Client: The target is a DUF1934 domain-containing protein from Bacillus, possibly just one domain of it.

Target sequence: MMKNGVPVQIHVHNVIQQGDDQNVIEFWTTGYYSTKDGATYIQYEEEHDFGHVKSLLKWTENELYIMRSGAVKMRQRFIEQQQTISNYETQYGTFRLATLTKSLGISTNQTDNRGTLKVHYDLNIGEEKHVHTLTIEYKEEQS

Starting nanobody, numbered sequentially along the chain: QVQLVESGGGLVQPGRSLRLSCAASGYDIGGGHLAWYRQAPGKQRELVASIDYMGLKFYADSVKGRFTISRDNGKNTVYLQMNSLKPEDTAVYYCNVHAEKYWGQGTQVTVSS

Structure prediction before any mutation:
């Protein structure tokens, strides 16, 4: 766990479209922001009825990784206009994810320790396509 | 206290459709893991479809392209739309929330000529 980072407030908003069905995941949490070797990191933890999930986001100018561990396990790589493959382990099984990143927008202010990540991507699980519009905002925690 | 009530099962001819509902109370289905399972006579219970806590949907190979799991957070209800039903879909269907912790009593689906 990266504990030497700056405490941040984090807002996660993800709109997921599958066919005519839409699901919105939105929450606020706290975590840590840091930089190392040219990459930026945000980490946070979630407690769920099914178990604990630790999430680590790592990005550079052109590339974003979202990594989850604990009650689920995945490592998802986002590179604009490229498809990447990952495995997603859950209590229901392990699933192969095909991620096609349509756009990846990163807007950061390192002086104020804040930023916004916007990712528009298709996620295929077998024949099921999920269209994601993911926004993650962070800012240095006050008090 | 968590209560799950399934409905929408019945007897139908092959090729027809049914929509199962699972109304939840005492548990907020938003942001949790949700699933439908089924159990045919003499067989083990098997996962049919699930929505994980991030909203990603997963289906058993035997139902892909025919069944759709969904939820309505406003009604706190989980659905299973079952199209192009086959005799091999005959089973008791169970709603499951909170991983494998809470179960409904099941609703019978029978597909027969």
């Amino acid at each position: 766990m990266m504990k030497n980072g700056v405490p941040v407030q984090i807002h996660v908003h993800n709109v997921i479209q599958q066919g005519d069905d839409q699901n919105v995941i939105e929450f606020w949490t706290t975590g840590y922001y840091s930089t190392k070797d040219g990459a930026t990191y945000i980490q946070y933890e979630e407690e769920h009825d099914f178990g604990h999930v630790k999430s680590l986001l790592k990005w550079t100018e052109n590339e974003l990784y979202i990594m989850r561990s604990g009650a689920v396990k995945m490592r998802q790589r986002f590179i604009e206009q490229q498809q990447t493959i990952s495995n997603y382990e859950t209590q229901y099984g392990t699933f192969r994810l095909a991620t096609l990143t349509k756009s990846l927008g990163i807007s950061t202010n390192q002086t104020d320790n804040r930023g916004t990540l916007k990712v528009h991507y298709d996620l295929n699980i077998g024949e099921e396509k999920h269209v994601h519009t993911l926004t993650i905002e962070y800012k240095e925690e006050q008090s | 206290q968590v209560q799950l009530v399934e409905s929408g099962g019945g007897l139908v001819q092959p090729g027809r459709s049914l929509r199962l509902s699972c109304a939840a109370s005492g548990y907020d289905i938003g942001g949790g893991h949700l699933a439908w399972y089924r159990q045919a006579p003499g067989k083990q219970r098997e996962l049919v479809a699930s929505i994980d806590y991030m909203g990603l949907k997963f289906y058993a190979d035997s139902v892909k392209g025919r069944f759709t799991i969904s939820r309505d957070n406003g009604k706190n209800t989980v659905y299973l739309q079952m199209n192009s039903l086959k005799p091999e879909d005959t089973a008791v269907y169970y709603c499951n929330v909170h991983a494998e912790k809470y179960w409904g009593q099941g609703t019978q689906v029978t597909v027969s000529s």

Consultant: The structures and binding effects here are all model predictions, so experiments might show something different.

Client: The first variant makes two replacements in the nanobody's CDR2, M54R and L56M. M54 rests against target R68, M74 and Y88, and L56 against target Y88, L123, I125 and H130. How does it fare?

Consultant: It comes out level with the starting design in the prediction, so neither is kept. R54 sits near the like-charged target R68, while M56 meets target Y88, L123 and H132. Any separate effects are hidden by the pairing.

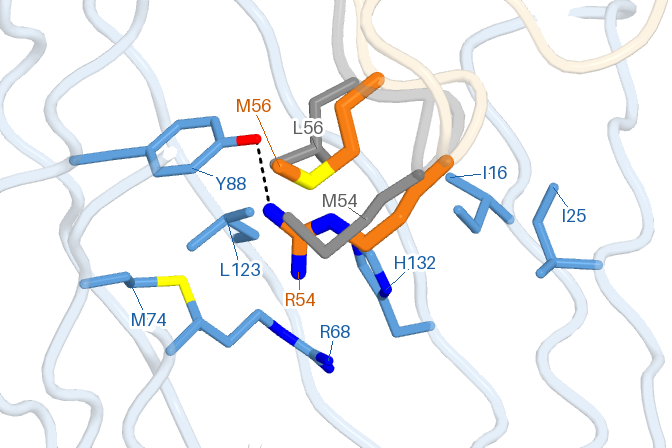
M54R and L56M near target R68, Y88 and L123, with old side chains gray, new ones orange and target residues blue. Here and below, any dashes link polar atoms that lie close in one sampled model; the text follows the consensus of the predictions, so the two can differ.

Client: What about L56M with G55L? Binder G55 only grazes target I16, N23 and H130.

Consultant: The prediction puts this pair ahead, making it the current lead. L55 lies against target I16 and N23, and its backbone hydrogen-bonds to target Q18. M56 contacts target Y88, F95, L97, L123 and I125. Leucine plausibly covers surface that glycine left bare, though neither replacement is tried alone.

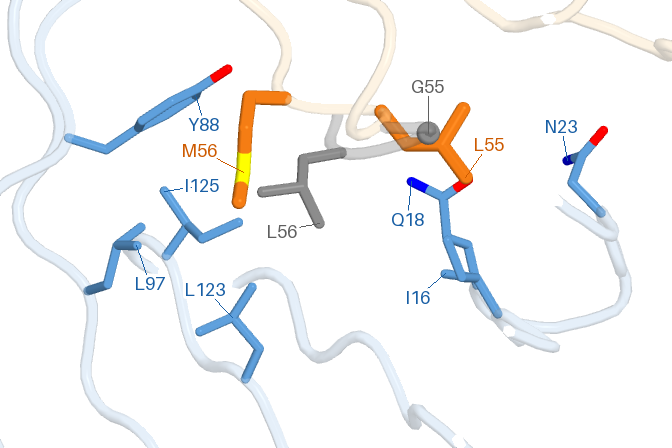
G55L and L56M with target I16, Q18, N23, Y88 and L97.

Client: In that lead, CDR2's F58 leans on target Y92. What does F58N do?

Consultant: The predicted result is about the same, and F58 stays. N58 hydrogen-bonds to the backbone of target Y92 and touches target F95, which may make up for losing the ring.

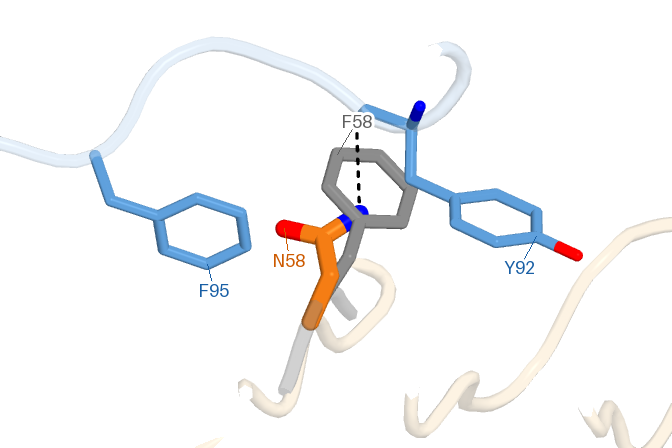
F58N beside target Y92 and F95.

Client: And V97H in CDR3? The valine has no steady contact with the target.

Consultant: It makes no real difference to the prediction and is not kept. Histidine finds no lasting partner either, probably because this position lies outside the interface.

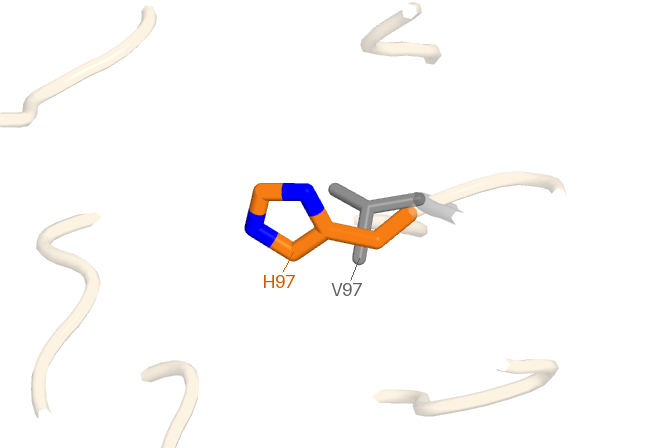
V97H, with no target residue near enough to draw.

Client: In CDR1, Y27 touches and hydrogen-bonds to target D49, which G32 just brushes. What happens with Y27I and G32A together?

Consultant: They come out behind the current lead in the prediction, with no reliable placement on the target. Isoleucine lacks tyrosine's hydrogen-bonding hydroxyl, and alanine may restrict a loop that needs glycine's flexibility. Either could be responsible.

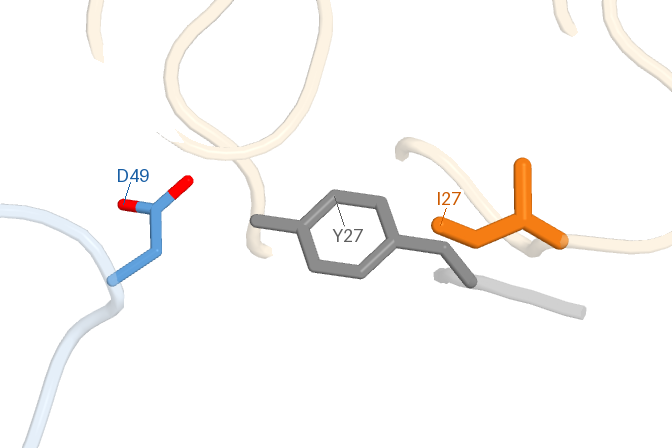
Y27I and target D49.

Client: How about Y53S with H98K? Y53, in CDR2, sits against target H48, F50 and V72, and H98, in CDR3, against target D49.

Consultant: This variant falls behind in the prediction, and its binding position is uncertain. Serine may be too short to reach tyrosine's partners. Lysine might seem a natural match for D49, but the pair leaves its own effect unknown.

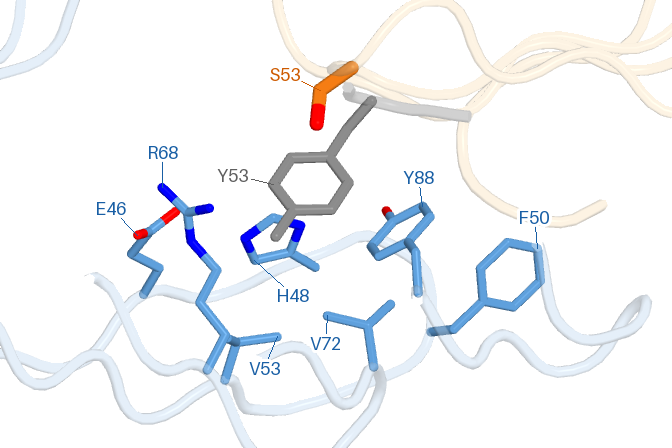
Y53S among target residues including H48, F50 and V72.

Client: Suppose M54R is made by itself. In the current lead, M54 touches target M74 and Y88.

Consultant: Here it comes out ahead in the prediction and joins the lead. R54 lies against target I16, although it is still near the positive target R68. The backbones of binder G30 and Y53 gain hydrogen bonds to target N23, and Y53 reaches target I25, while binder D52 loses target Y88. The gain may come from the loops settling against the strand carrying N23. The earlier variant with R54 lacked L55, so the benefit may depend on that neighbor.

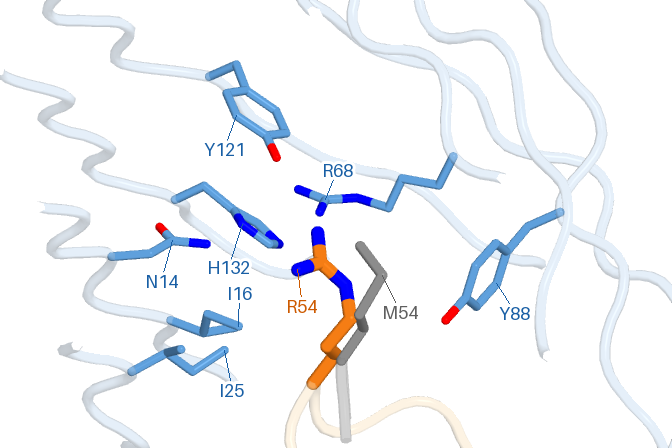
M54R with target I16, I25, R68 and Y88.

Client: Binder F58 still rests on target Y92. What does F58Q give?

Consultant: A variant that comes out behind in the prediction. Q58 touches target F95, but neither it nor binder L47 contacts Y92. Asparagine held on to Y92 through a hydrogen bond, so keeping some grip on that residue may matter more than having a ring.

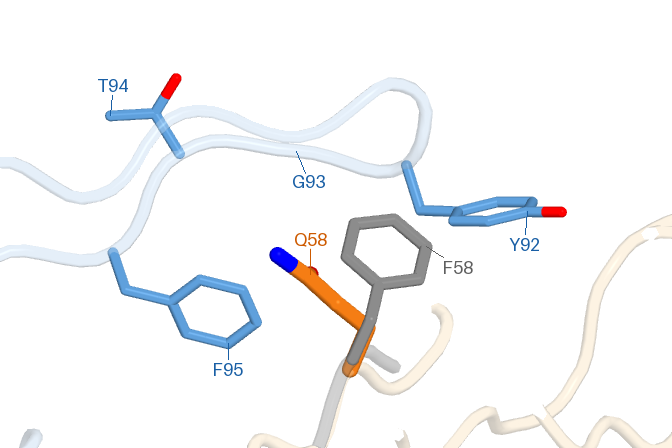
F58Q near target Y92 and F95.

Client: In CDR1, G30 now hydrogen-bonds to target N23 through its backbone. How does G30Q compare?

Consultant: The prediction has it even with the current lead, so glycine stays. Q30 only skims target N23 and V24, and the backbone bond is no longer seen, suggesting that this particular bond is dispensable.

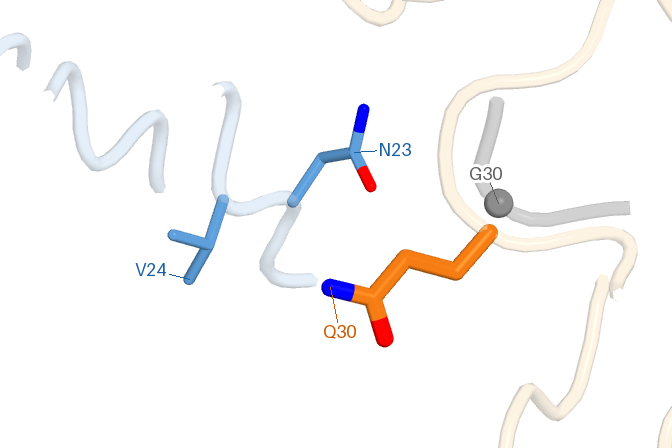
G30Q next to target N23 and V24.

Client: What about H33K, also in CDR1, where the histidine lies against target Y92?

Consultant: That comes out far behind in the prediction. K33 forms a salt bridge with target D49, touches target F50 and makes a backbone hydrogen bond with Y92. But the nanobody shifts, losing the bond from its Y27 to D49 and those from G30 and Y53 to target N23. An attractive local charge pair apparently comes at the expense of the wider fit.

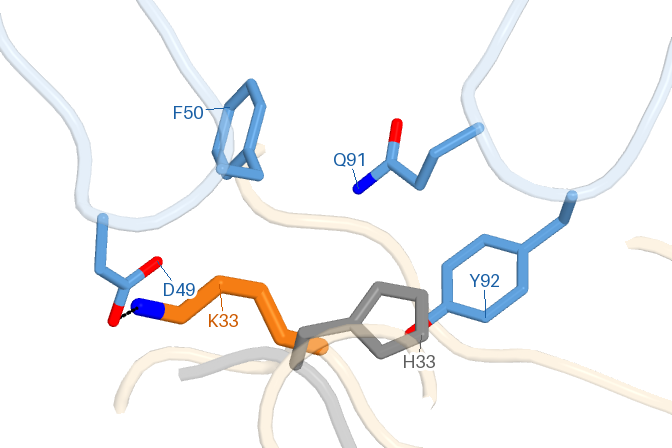
H33K with target D49, F50 and Y92.

Client: In CDR2, K57 hydrogen-bonds to target Q18 and forms a salt bridge with target E128. What does K57P do?

Consultant: The predicted result is far behind the current lead. P57 touches target I125 but makes neither polar link. The nanobody moves, its M56 leaves target F95, and both backbone bonds to target N23 disappear. Proline removes the charge and constrains the backbone, and both may hurt.

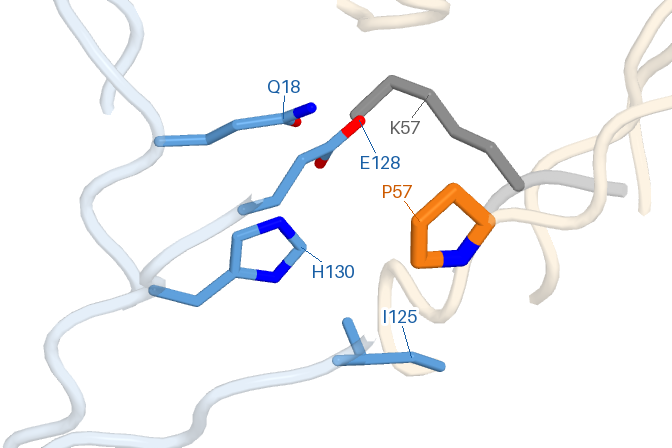
K57P near target Q18, I125 and E128.

Client: And S50N with R54S, both in CDR2? S50 has only slight contact with target Y92, while R54 lies against target I16, near target R68.

Consultant: Together they land far behind in the prediction, without a dependable binding position. Serine removes the charge clash with R68 but probably cannot reach I16, and asparagine might crowd Y92. The two effects cannot be separated.

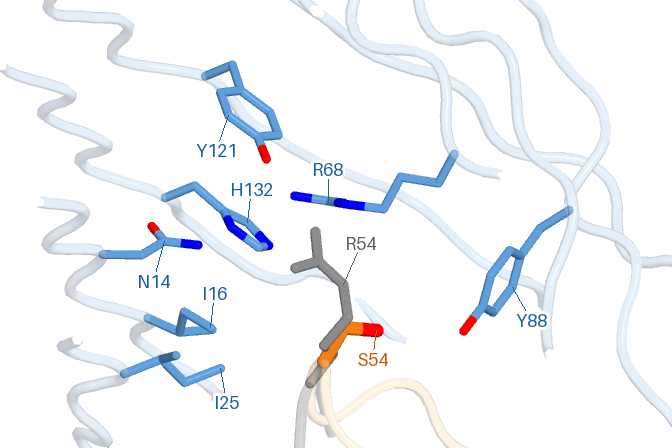
R54S with target I16, I25 and R68.

Client: Binder L55 nestles against target I16, D21 and N23. How does L55F fare?

Consultant: It comes out far behind in the prediction. F55 touches target I16, N23 and I25, but the nanobody shifts and its G30 and Y53 lose their backbone bonds to N23. The ring seems too bulky for the space leucine fills.

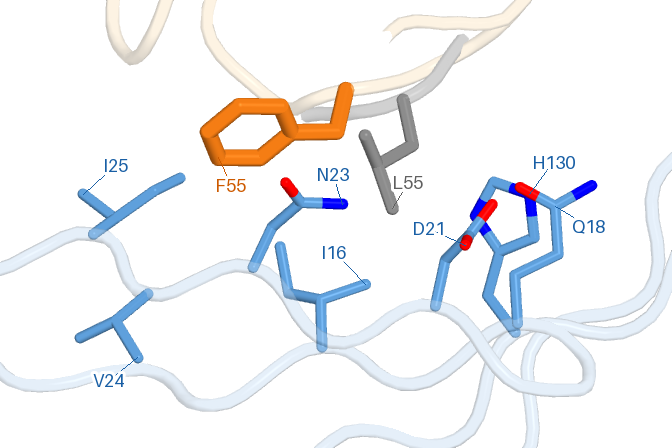
L55F among target I16, D21, N23 and I25.

Client: What about L55Q, replacing the same leucine?

Consultant: The prediction puts it far behind too, and cannot place it with confidence. Glutamine is closer to leucine in size, but its polar amide probably suits target I16 poorly. Both results suggest a need for a nonpolar side chain of moderate size.

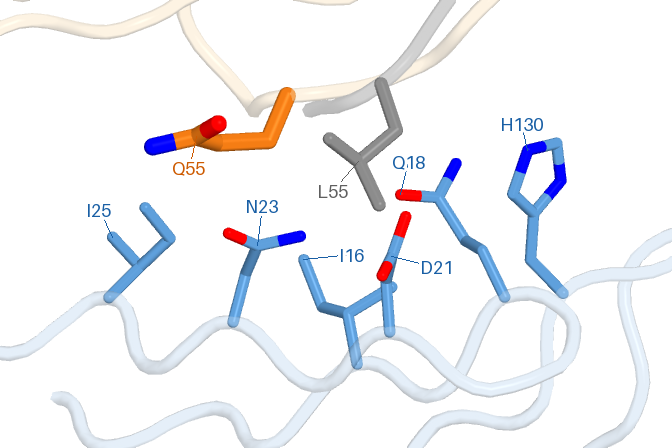
L55Q near target I16, D21 and N23.

Client: Binder Y53 now contacts target I25, H48 and F50, hydrogen-bonding to H48 and, through its backbone, to target N23. R54 still touches target I16. What if Y53I and R54E are combined?

Consultant: The combination comes out far behind in the prediction, with no trustworthy binding position. Isoleucine's side chain cannot hydrogen-bond to H48, and glutamate may cover I16 less well than arginine. Offering target R68 an opposite charge does not rescue this pair.

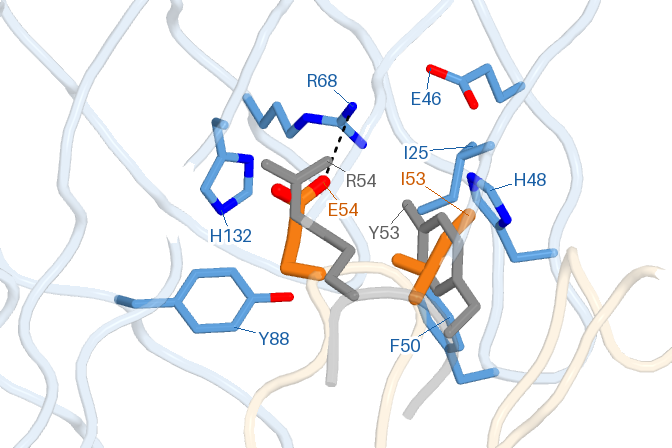
Y53I and R54E with target I25, H48, F50 and R68.

Client: And Y53E alone, replacing that same tyrosine?

Consultant: This one comes out ahead in the prediction and becomes the current lead. E53 keeps the backbone bond to target N23, the contact with target I25 and a hydrogen bond to target H48, while giving up target F50. Binder H33 also gains contact with target D49. The ring appears unnecessary if the side chain can still reach and bond to H48, which serine and isoleucine probably cannot. A carboxylate may also offset the positive charge of binder R54 and target R68, though the contacts do not establish that.

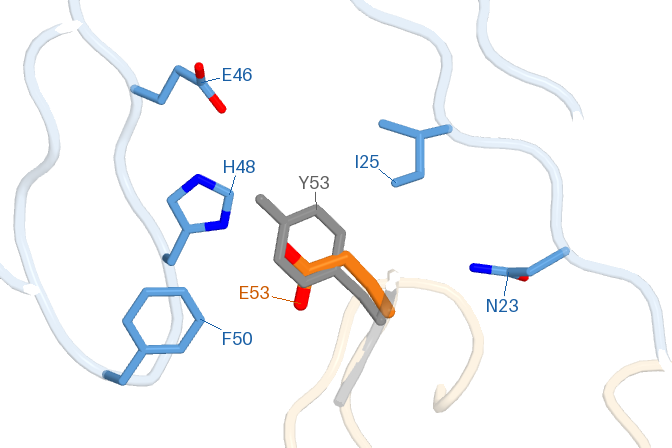
Y53E with target N23, I25, H48 and F50.

Client: What does G31S do in CDR1, where the glycine has no lasting target contact?

Consultant: The prediction is essentially unchanged, and glycine stays. Serine makes no steady contact either, so the loop seems simply to tolerate it.

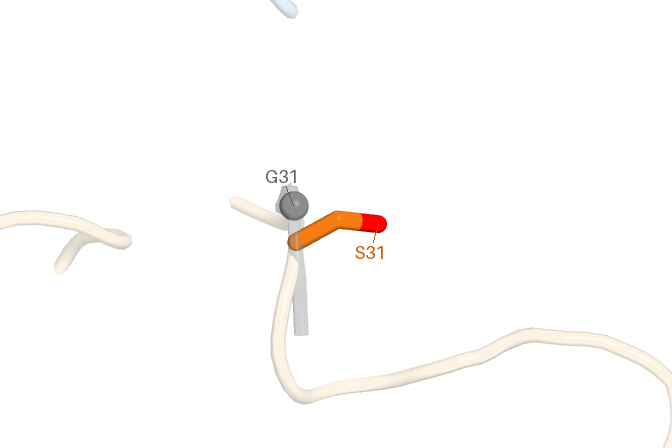
G31S, with no target residue close enough to show.

Client: And D28T? That CDR1 aspartate also lacks a regular partner on the target.

Consultant: It comes out level in the prediction and is not kept. T28 also stays clear of the target, so the charge here seems to matter little.

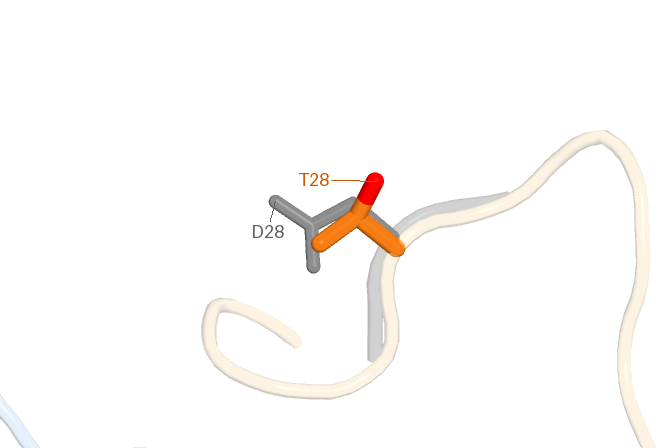
D28T, with no target residue within drawing range.

Client: Which design is best overall?

Consultant: The one carrying Y53E, M54R, G55L and L56M, all in CDR2. It comes out far ahead of the start in the prediction, with a moderately confident interface.

Final sequence: QVQLVESGGGLVQPGRSLRLSCAASGYDIGGGHLAWYRQAPGKQRELVASIDERLMKFYADSVKGRFTISRDNGKNTVYLQMNSLKPEDTAVYYCNVHAEKYWGQGTQVTVSS

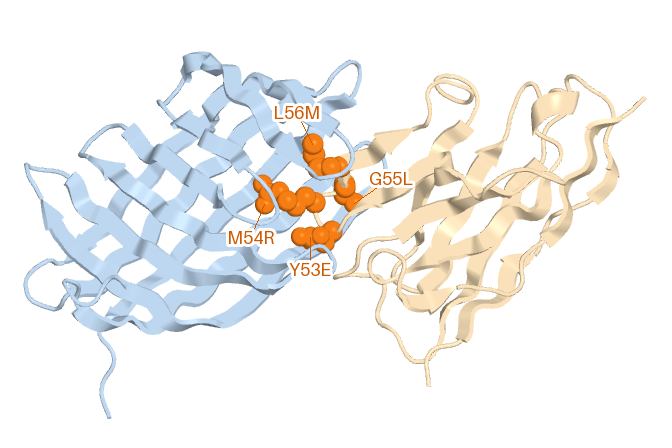
The whole final complex, with the target pale blue, the nanobody pale orange and side chains that differ from the start as orange spheres.

Client: So what does this target want from a binder?

Consultant: The predictions favor a CDR2 fitted closely to the target's strands. They favor glutamate at binder position 53 to bond with target H48, arginine at 54 to reach target I16, and leucine at 55 against target I16, D21 and N23. Methionine at 56 covers target Y88, F95 and I125, although its own benefit is not isolated, and lysine at 57 links target Q18 and E128.

Around that core, the modelled interface holds two target loops. Binder Y27, H33, H98 and A99 gather at target D49, and binder H33, L47 and F58 at target Y92. The framework's R71 and N73 add hydrogen bonds to target N23. Binder positions 28, 30, 31 and 97 tolerate the replacements tried, without gain.

The predictions disfavor an aromatic or polar replacement at 55, proline at 57, lysine at 33, and a residue at 58 that lets go of Y92. They also caution against judging by charge alone: a new salt bridge to D49 accompanies a large predicted loss, while arginine beside R68 is part of the best design.